The site on this DUF1798 domain-containing protein asks an antibody to cover two tyrosine rings while satisfying the histidines, serines and charges of both signs around them. Burying such a surface strips water from polar groups, which then need new partners.

Target sequence: MELITSSKELLTLLEECMERFNKHEVKPEKTEEYFFNQVKPSFERATTSIQIWKPLANDWIIKNKPKYIHVTQLDSTIEHIEQVVLQSFYRDINRQRFYNLHHSVEYVVESILDEMESED

Starting Fv sequence: VH: EVQLVESGGGLVQPGGSLRLSCAASGFTFSFPELNWVRQAPGKGLEWVSWINPFGDITYYADSVKGRFTISRDNAKNSLSLQMNSLRDEDTAVYYCARDFKKRQRGGMDVWGQGTTVTVSS VL: DIQMTQSPSSVSASVGDRVTITCRASQGISKYLAWYQQKPGKAPKFLIYAASKLYSGVPSRFSGSGSGTDFTLTISSLQPEDFATYYCLQTYSEADTFGGGTKVEIK

Structure prediction before any mutation:
């Protein structure tokens, strides 16, 4: 149950990051105000969600051995979540690289949800 | 529209090597999982290999483990199968195929026309 | 690997006949089974997934059933275009496996 909830929270966060990235045509100025008022709250939300999600996902993958994902992907998935959040605000990477990072996280998180929901 | 086209088949001696390619069009290539499936003359279908969208997780049939390597290049919309240490029993038509509905483990919905590999002394 | 045993290996039938093909898994595979149709010289065509769900564009005379280890493909009224070889595929494990095939021939 908590894994389902934390996975859905990560997907919501990813959707928000994608919308933010697509909304900005040019890279924002990196000001202290922008960081503290917008970037930091979103990054802390992501970090909190990751702290809940990672151990639950790890234990679930080891126990259930799902076909489409392996536990070896978790560290990179977490790194990609953090990059997606930061780059949705700063846009230091091009659109294709952002979409690839976003898709890599979405693939792992949705694979967990799909496997858990199919058990119903 | 949605299309997979295999190439690279041919005649090769036992112990030899061959690299198959599969060119894709009509869909976002980087999204689905992909497969190689083969069929020896007059025989049934045999799944050979599978690769995830990112190229970092692969599976192989026991009959080809250690000899075949599946890979993909998402920038070029191409799937590859490197076949080494070929044997007579590797003679077959080789198909590339796209996975369908990962959530439901649906199998493979789009197949190429196949490319023929003949291993003969 | 999960072995798939398909039977019969062949069947002779007439247009309009009901044809039943079975597939048995060496262990439980839930509903993760697909069915394919193949005509000589052509790639397989996808028919059914998740044991019983009909792929888009497949005629309703095709149906699938089963779960666990025993699965059935039924053609309710055989048509001239249905003479082909049929394969099941388990999609449960990392190593997908096909059944040996069932050839449906015209009597």
């Amino acid at each position: 149950m908590e894994l389902i909830t934390s996975s859905k929270e990560l997907l919501t966060l990813l959707e928000e990051c994608m919308e933010r990235f697509n909304k900005h045509e040019v890279k924002p100025e990196k000001t202290e105000e922008y960081f503290f008022n917008q970037v930091k709250p979103s990054f802390e939300r992501a970090t909190t969600s990751i702290q809940i999600w990672k151990p639950l996902a790890n234990d679930w993958i080891i126990k259930n051995k799902p076909k489409y994902i392996h536990v070896t992907q978790l560290d990179s998935t977490i790194e990609h979540i953090e990059q997606v959040v930061l780059q949705s605000f700063y846009r230091d990477i091009n659109r294709q690289r952002f979409y690839n990072l976003h898709h890599s996280v979405e693939y792992v998180v949705e694979s967990i949800l799909d496997e858990m929901e199919s058990e119903d | 529209e949605v299309q997979l086209v295999e190439s690279g088949g041919g005649l090769v001696q036992p112990g030899g090597s061959l690299r198959l390619s599969c060119a894709a069009s009509g869909f976002t290539f980087s999204f689905p999982e992909l497969n190689w499936v083969r069929q020896a003359p007059g025989k049934g279908l045999e799944w050979v290999s599978w690769i995830n969208p990112f190229g970092d997780i692969t599976y192989y049939a026991d009959s080809v483990k250690g000899r075949f390597t599946i890979s993909r290049d998402n920038a070029k919309n191409s799937l590859s199968l490197q076949m080494n240490s070929l044997r007579d029993e590797d003679t077959a038509v080789y198909y590339c195929a796209r996975d369908f509905k990962k959530r439901q483990r649906g199998g493979m919905d789009v197949w190429g026309q196949g490319t023929t590999v003949t291993v003969s002394s | 690997d999960i072995q798939m045993t398909q039977s019969p290996s062949s069947v002779s039938a007439s247009v309009g006949d009901r044809v039943t093909i079975t597939c048995r898994a060496s262990q439980g595979i839930s509903k993760y089974l697909a069915w394919y149709q193949q005509k000589p010289g052509k790639a397989p065509k996808f028919l059914i997934y998740a044991a019983s769900k009909l792929y888009s564009g497949v005629p309703s005379r095709f149906s699938g059933s089963g779960s666990g280890t025993d699965f059935t493909l039924t053609i309710s009224s055989l048509q001239p275009e249905d003479f082909a070889t049929y394969y099941c595929l388990q999609t449960y494990s990392e190593a997908d496996t096909f059944g040996g095939g069932t050839k449906v021939e015209i009597k």

All structures and outcomes here come from computed predictions, with nothing measured. Numbering is sequential along each chain. Binder residues carry VH or VL, and unlabelled residues are the target's. Each round starts from the best design so far, the parent.

## Round 1: VH 33

Aspartate goes in place of VH Glu33, which lies against Tyr107 and hydrogen-bonds to it. Predicted affinity increases, and this becomes the parent.

Aspartate keeps both contacts, while new hydrogen bonds join VH Ser30 to Asn100 and the VH Phe31 backbone to His103. The shorter acid probably lets CDR-H1 settle closer.

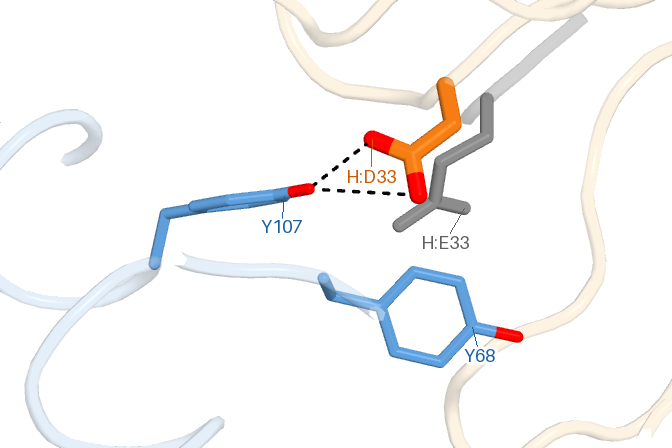
Aspartate in place of VH Glu33 near Tyr68 and Tyr107, with the old side chain gray, the new one orange and target residues blue. Here and below, any dashes link polar atoms that lie close in one sampled model; only those that persist from model to model count as bonds in the text.

## Round 2: VH 54 and 59

This round puts serine in place of VH Phe54, which rests on Ser104 and Tyr107, and glutamate in place of VH Tyr59, which hydrogen-bonds to His70 and the Lys67 backbone. The result is a far poorer predicted binder.

The complex cannot be modelled reliably. Removing two rings plausibly costs CDR-H2 much of its grip, though their shares cannot be separated.

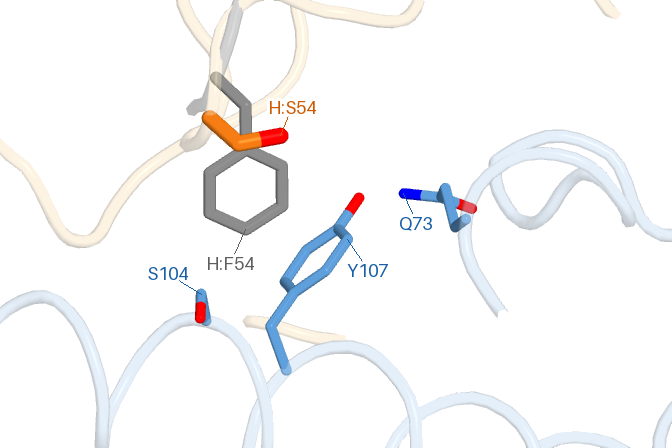
Serine in place of VH Phe54, with Gln73, Ser104 and Tyr107.

## Round 3: VH 57 and 106

Threonine in place of VH Ile57 comes with leucine in place of VH Gly106. The isoleucine touches Ile69, His70 and Gln73, while the glycine has no lasting target contact. Predicted affinity decreases sharply.

No dependable binding geometry emerges. Threonine may supply too little nonpolar surface, or leucine may distort CDR-H3.

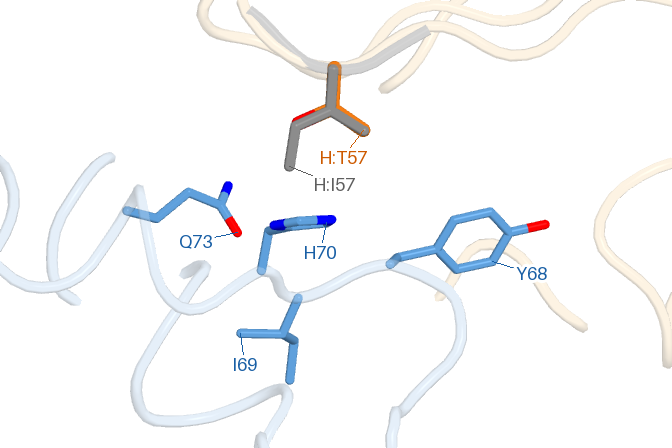
Threonine in place of VH Ile57, with Tyr68, Ile69, His70 and Gln73.

## Round 4: VH 33

Methionine goes in place of VH Asp33, the hydrogen-bonding and packing partner of Tyr107. This is expected to reduce affinity greatly.

The antibody's placement becomes uncertain. Both acids bond to Tyr107 and methionine is a weak acceptor, so this position seems to need a good acceptor, preferably a short one.

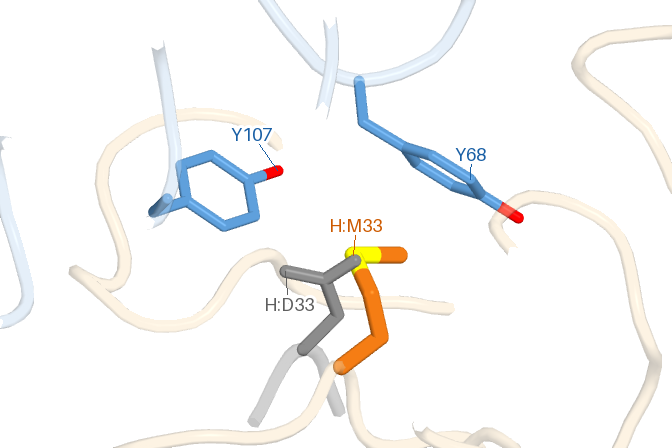
Methionine in place of VH Asp33, with Tyr68 and Tyr107.

## Round 5: VL 94

Serine stands in place of VL Glu94, which only grazes Lys67. Predicted affinity is essentially unchanged, and the parent stays.

Serine's contact is equally slight, suggesting that the acid contributes little despite the nearby lysine.

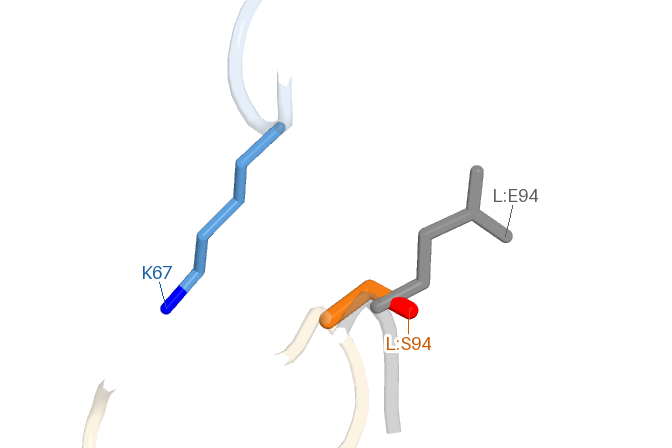
Serine in place of VL Glu94, beside Lys67.

## Round 6: VL 96

Here the replacement is tyrosine in place of VL Asp96, which forms a salt bridge with Lys67. The variant is a poorer predicted binder.

Tyrosine hardly meets the lysine. VH Ile57 also loses contact with Gln73, and VH Arg105 with Lys67 and Tyr68. The charge pair probably helps seat the wider interface.

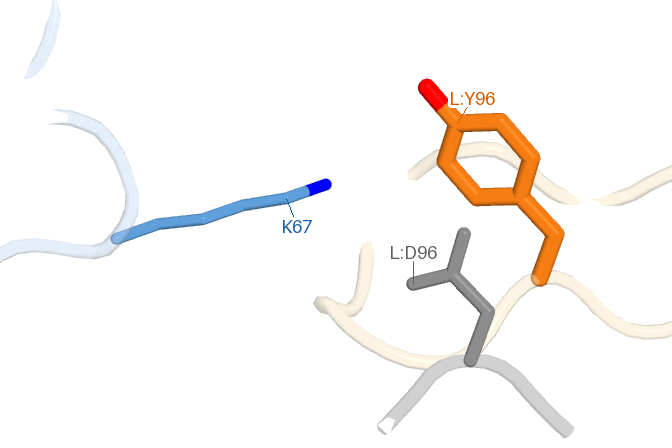
Tyrosine in place of VL Asp96, beside Lys67.

## Round 7: VH 99 and 103

Leucine goes in place of VH Asp99, which just brushes Tyr68, and glycine in place of VH Arg103, which has no stable target partner in the parent. The pair is expected to enhance affinity, and both are carried forward.

Leucine packs against Tyr68, glycine skims Ser111, Asp114, Glu115 and Ser118, and VH Ile57 leaves Ile69. A nonpolar neighbor may suit the ring, and glycine may let the loop approach the helix, but neither effect is isolated.

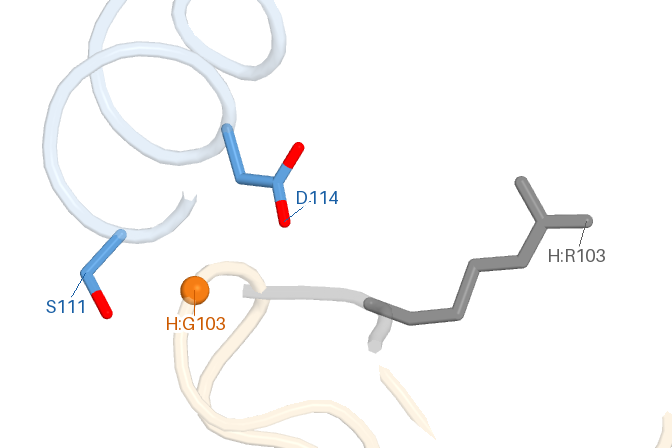
Glycine in place of VH Arg103 near Ser111 and Asp114, with the old binder laid onto the new pose.

## Round 8: VH 31 and 101

Proline in place of VH Phe31 accompanies isoleucine in place of VH Lys101. The phenylalanine meets His103 through packing and a backbone hydrogen bond, and the lysine makes no consistent contact. Predicted affinity stays about level, so neither is kept.

Proline only grazes His103, and isoleucine finds no partner. VH Lys102 loses its hydrogen bonds, perhaps offset by new packing of VH Phe54 against His103 and VH Tyr59 against Lys67.

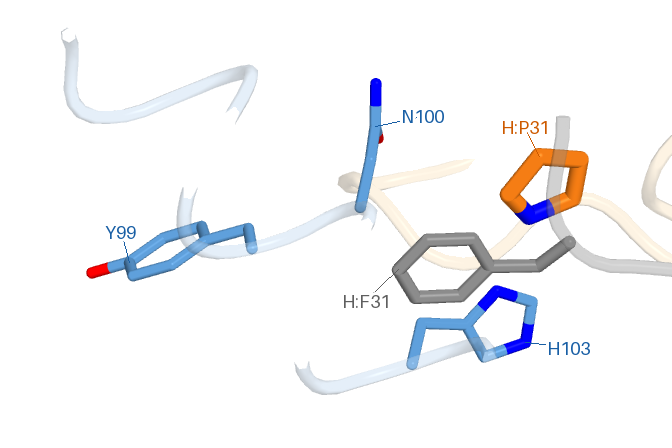
Proline in place of VH Phe31, with Tyr99, Asn100 and His103.

## Round 9: VH 102 and VL 91

Methionine goes in place of VH Lys102, which lies along Tyr68 and Tyr107 and hydrogen-bonds to Ser111 and the Tyr107 backbone. Tyrosine goes in place of VL Thr91, whose backbone bonds to Lys67. Predicted affinity decreases.

The tyrosine preserves that backbone bond, but methionine disengages and VH Arg105 loses Lys67. Either the lost contacts or the added bulk in CDR-L3 could be responsible.

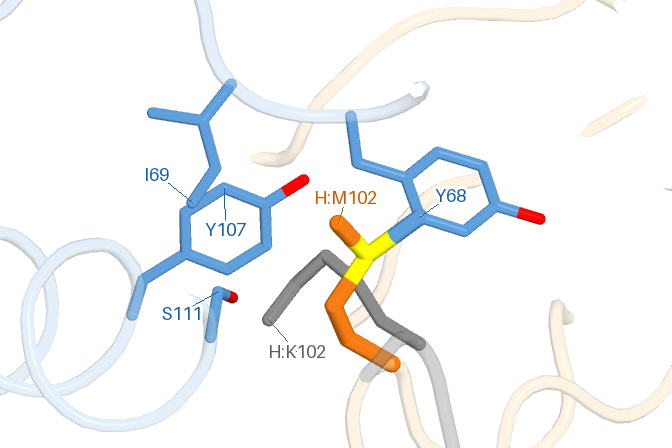
Methionine in place of VH Lys102, with Tyr68, Ile69, Tyr107 and Ser111.

## Round 10: VH 59

Phenylalanine is tried in place of VH Tyr59, which bonds to His70 and the Lys67 backbone. This is expected to reduce affinity.

Without its hydroxyl, the ring holds no lasting contact. The tyrosine's value therefore appears to lie in hydrogen bonding.

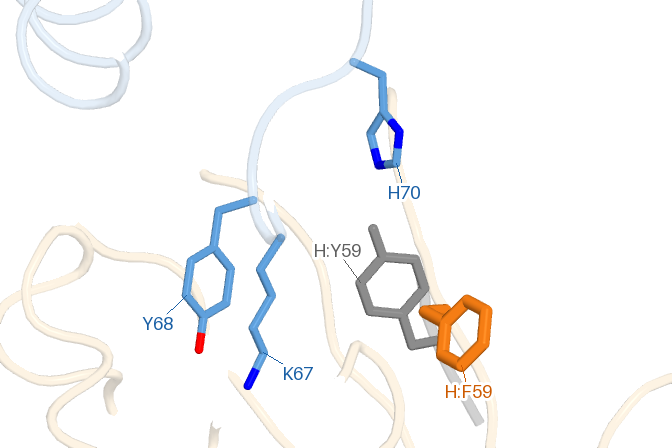
Phenylalanine in place of VH Tyr59, with Lys67, Tyr68 and His70.

## Round 11: VH 31

Leucine goes in place of VH Phe31, which rests on His103 and bonds to it through the backbone. Predicted affinity is much the same, and the parent is retained.

Leucine keeps the packing without the bond, and VH Phe54 now reaches His103. An aromatic ring seems optional here.

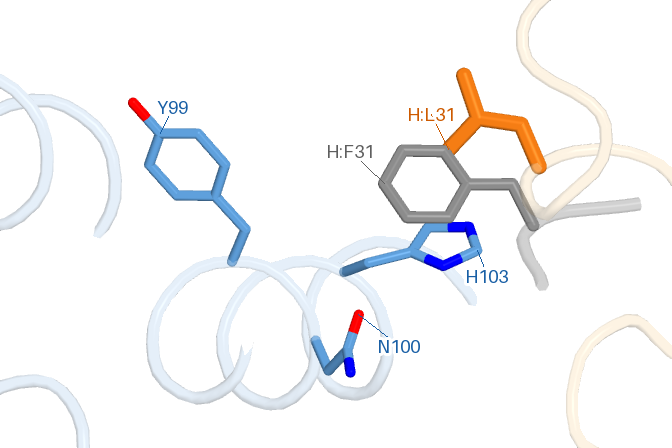
Leucine in place of VH Phe31, with Tyr99, Asn100 and His103.

## Round 12: VH 102

Glutamate in place of VH Lys102 reverses the charge of a residue touching Tyr68, Tyr107 and Ser111. The variant is a better predicted binder and becomes the parent.

Glutamate merely brushes Asp114, and VH Tyr59 gains packing against Lys67. These contacts do not readily explain the gain, although CDR-H3 may settle into a more favorable arrangement.

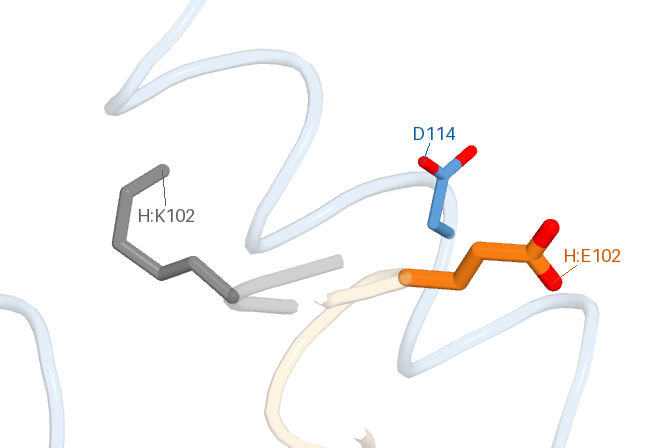
Glutamate in place of VH Lys102 near Asp114, with the old binder laid onto the new pose.

## Round 13: VH 102

Arginine goes in place of VH Glu102, whose only contact is that light touch on Asp114. Predicted affinity decreases.

Arginine recovers the lysine's packing against both tyrosines and its two hydrogen bonds. Both cations do worse than glutamate, so they may occupy space that neighboring loop residues use better. Simply vacating it may not suffice, given the methionine variant, though that carries a second replacement.

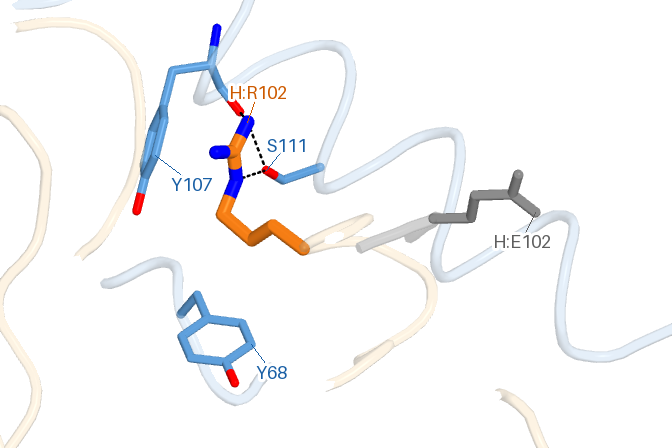
Arginine in place of VH Glu102 near Tyr68, Tyr107 and Ser111, with the old binder laid onto the new pose.

## Round 14: VH 53 and VL 93

This round has tyrosine in place of VH Pro53, which sits against Tyr107, and isoleucine in place of VL Ser93, whose backbone bonds to Lys67. The combination is a much poorer predicted binder.

Tyrosine touches Ser104 and Tyr107 and bonds to the Ser104 backbone, while isoleucine scarcely reaches Lys67. Among other shifts, VH Phe54 trades Tyr107 for His80. The new ring may displace its neighbor, but the lost Lys67 bond could also matter.

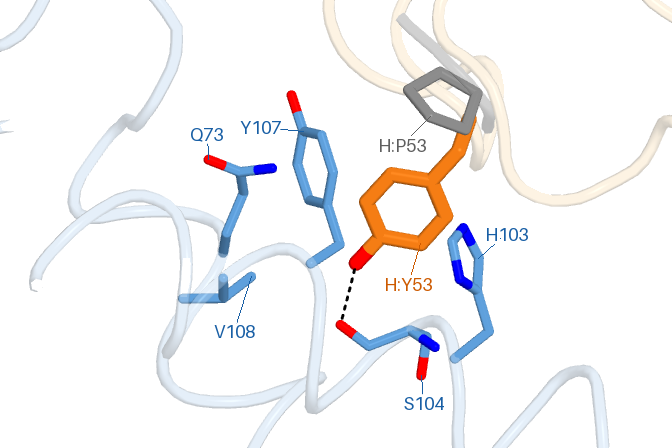
Tyrosine in place of VH Pro53, with Gln73, His103, Ser104, Tyr107 and Val108.

## Round 15: VL 32

Histidine goes in place of VL Tyr32, which hydrogen-bonds to Glu115. Expected affinity hardly moves, and the parent stands.

Histidine only skims Glu115, and VH Tyr59 loses its packing against Lys67. The Glu115 bond appears dispensable.

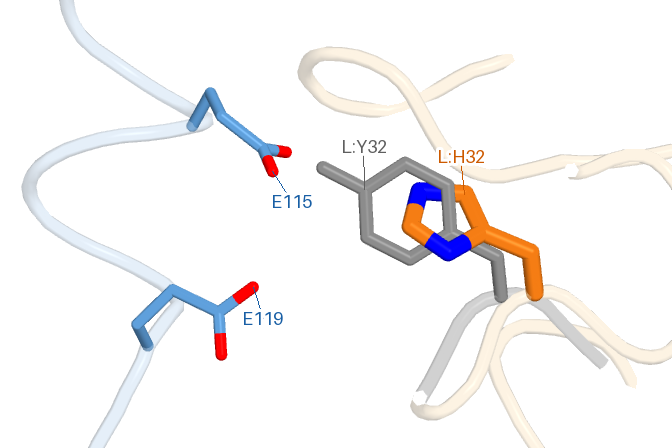
Histidine in place of VL Tyr32, with Glu115 and Glu119.

## Round 16: VL 93 and 94

Glutamate in place of VL Ser93 is paired with arginine in place of VL Glu94. The serine's backbone bonds to Lys67, which the original glutamate just grazes. Predicted affinity decreases steeply.

Arginine lies against Lys67 and bonds to its backbone, but the VL 93 bond disappears and VH Tyr59 loses both Lys67 and His70. Arginine may compete with that tyrosine, although the two replacements are not tested separately.

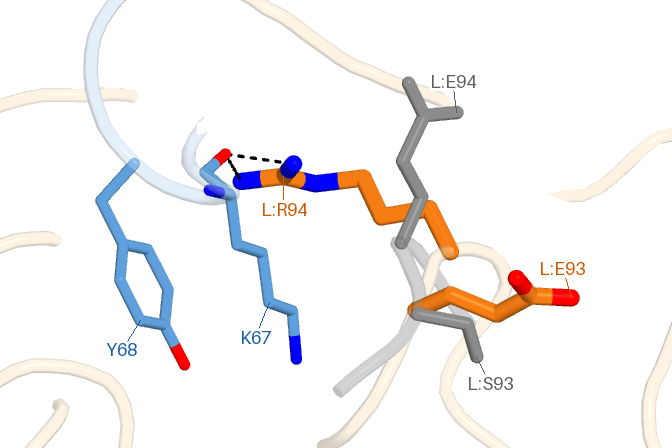
Glutamate in place of VL Ser93 and arginine in place of VL Glu94, with Lys67 and Tyr68.

## The resulting design

The best design comes from round 12 and is a far better predicted binder than the start, with a confidently modelled interface. It carries VH Asp33, VH Leu99, VH Glu102 and VH Gly103.

Its sequence: VH: EVQLVESGGGLVQPGGSLRLSCAASGFTFSFPDLNWVRQAPGKGLEWVSWINPFGDITYYADSVKGRFTISRDNAKNSLSLQMNSLRDEDTAVYYCARLFKEGQRGGMDVWGQGTTVTVSS VL: DIQMTQSPSSVSASVGDRVTITCRASQGISKYLAWYQQKPGKAPKFLIYAASKLYSGVPSRFSGSGSGTDFTLTISSLQPEDFATYYCLQTYSEADTFGGGTKVEIK

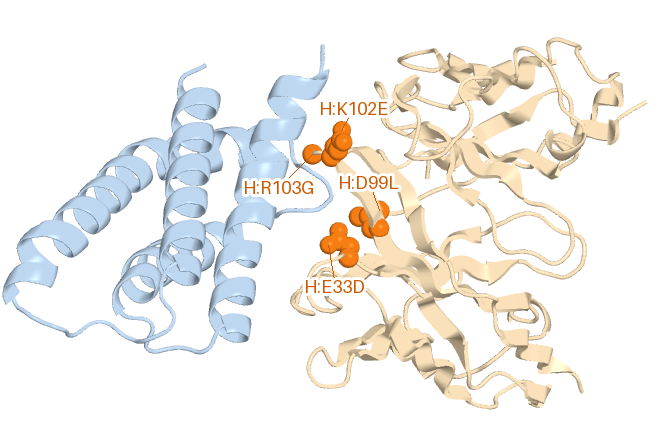
The whole final complex, with the target pale blue, the binder pale orange and side chains that differ from the start as orange spheres.

Around Tyr107, the predictions favor a short acid at VH 33, with compact VH Pro53 and aromatic VH Phe54 alongside. Around Lys67, they favor an acid at VL 96, backbone bonds from VL 91 and VL 93, and the hydroxyl of VH Tyr59. Nonpolar VH Trp50 and VH Leu99 cover Tyr68, and VH Ile57 covers His70 and Gln73.

In CDR-H3, the favored arrangement has an acid at VH 102 and glycine at VH 103. VH Lys101 then lies against both target tyrosines, VH Gln104 bonds to Ser111, Glu115 and the backbone of Lys67 and Tyr68, and VH Arg105 pairs with Glu115.

VH 31, VL 32 and VL 94 tolerate the single replacements tried. The predictions disfavor removing the polar groups at VH 33, VH 59 or VL 96, returning a cation to VH 102, and adding contacts at the expense of those made by VH Phe54 or VH Tyr59.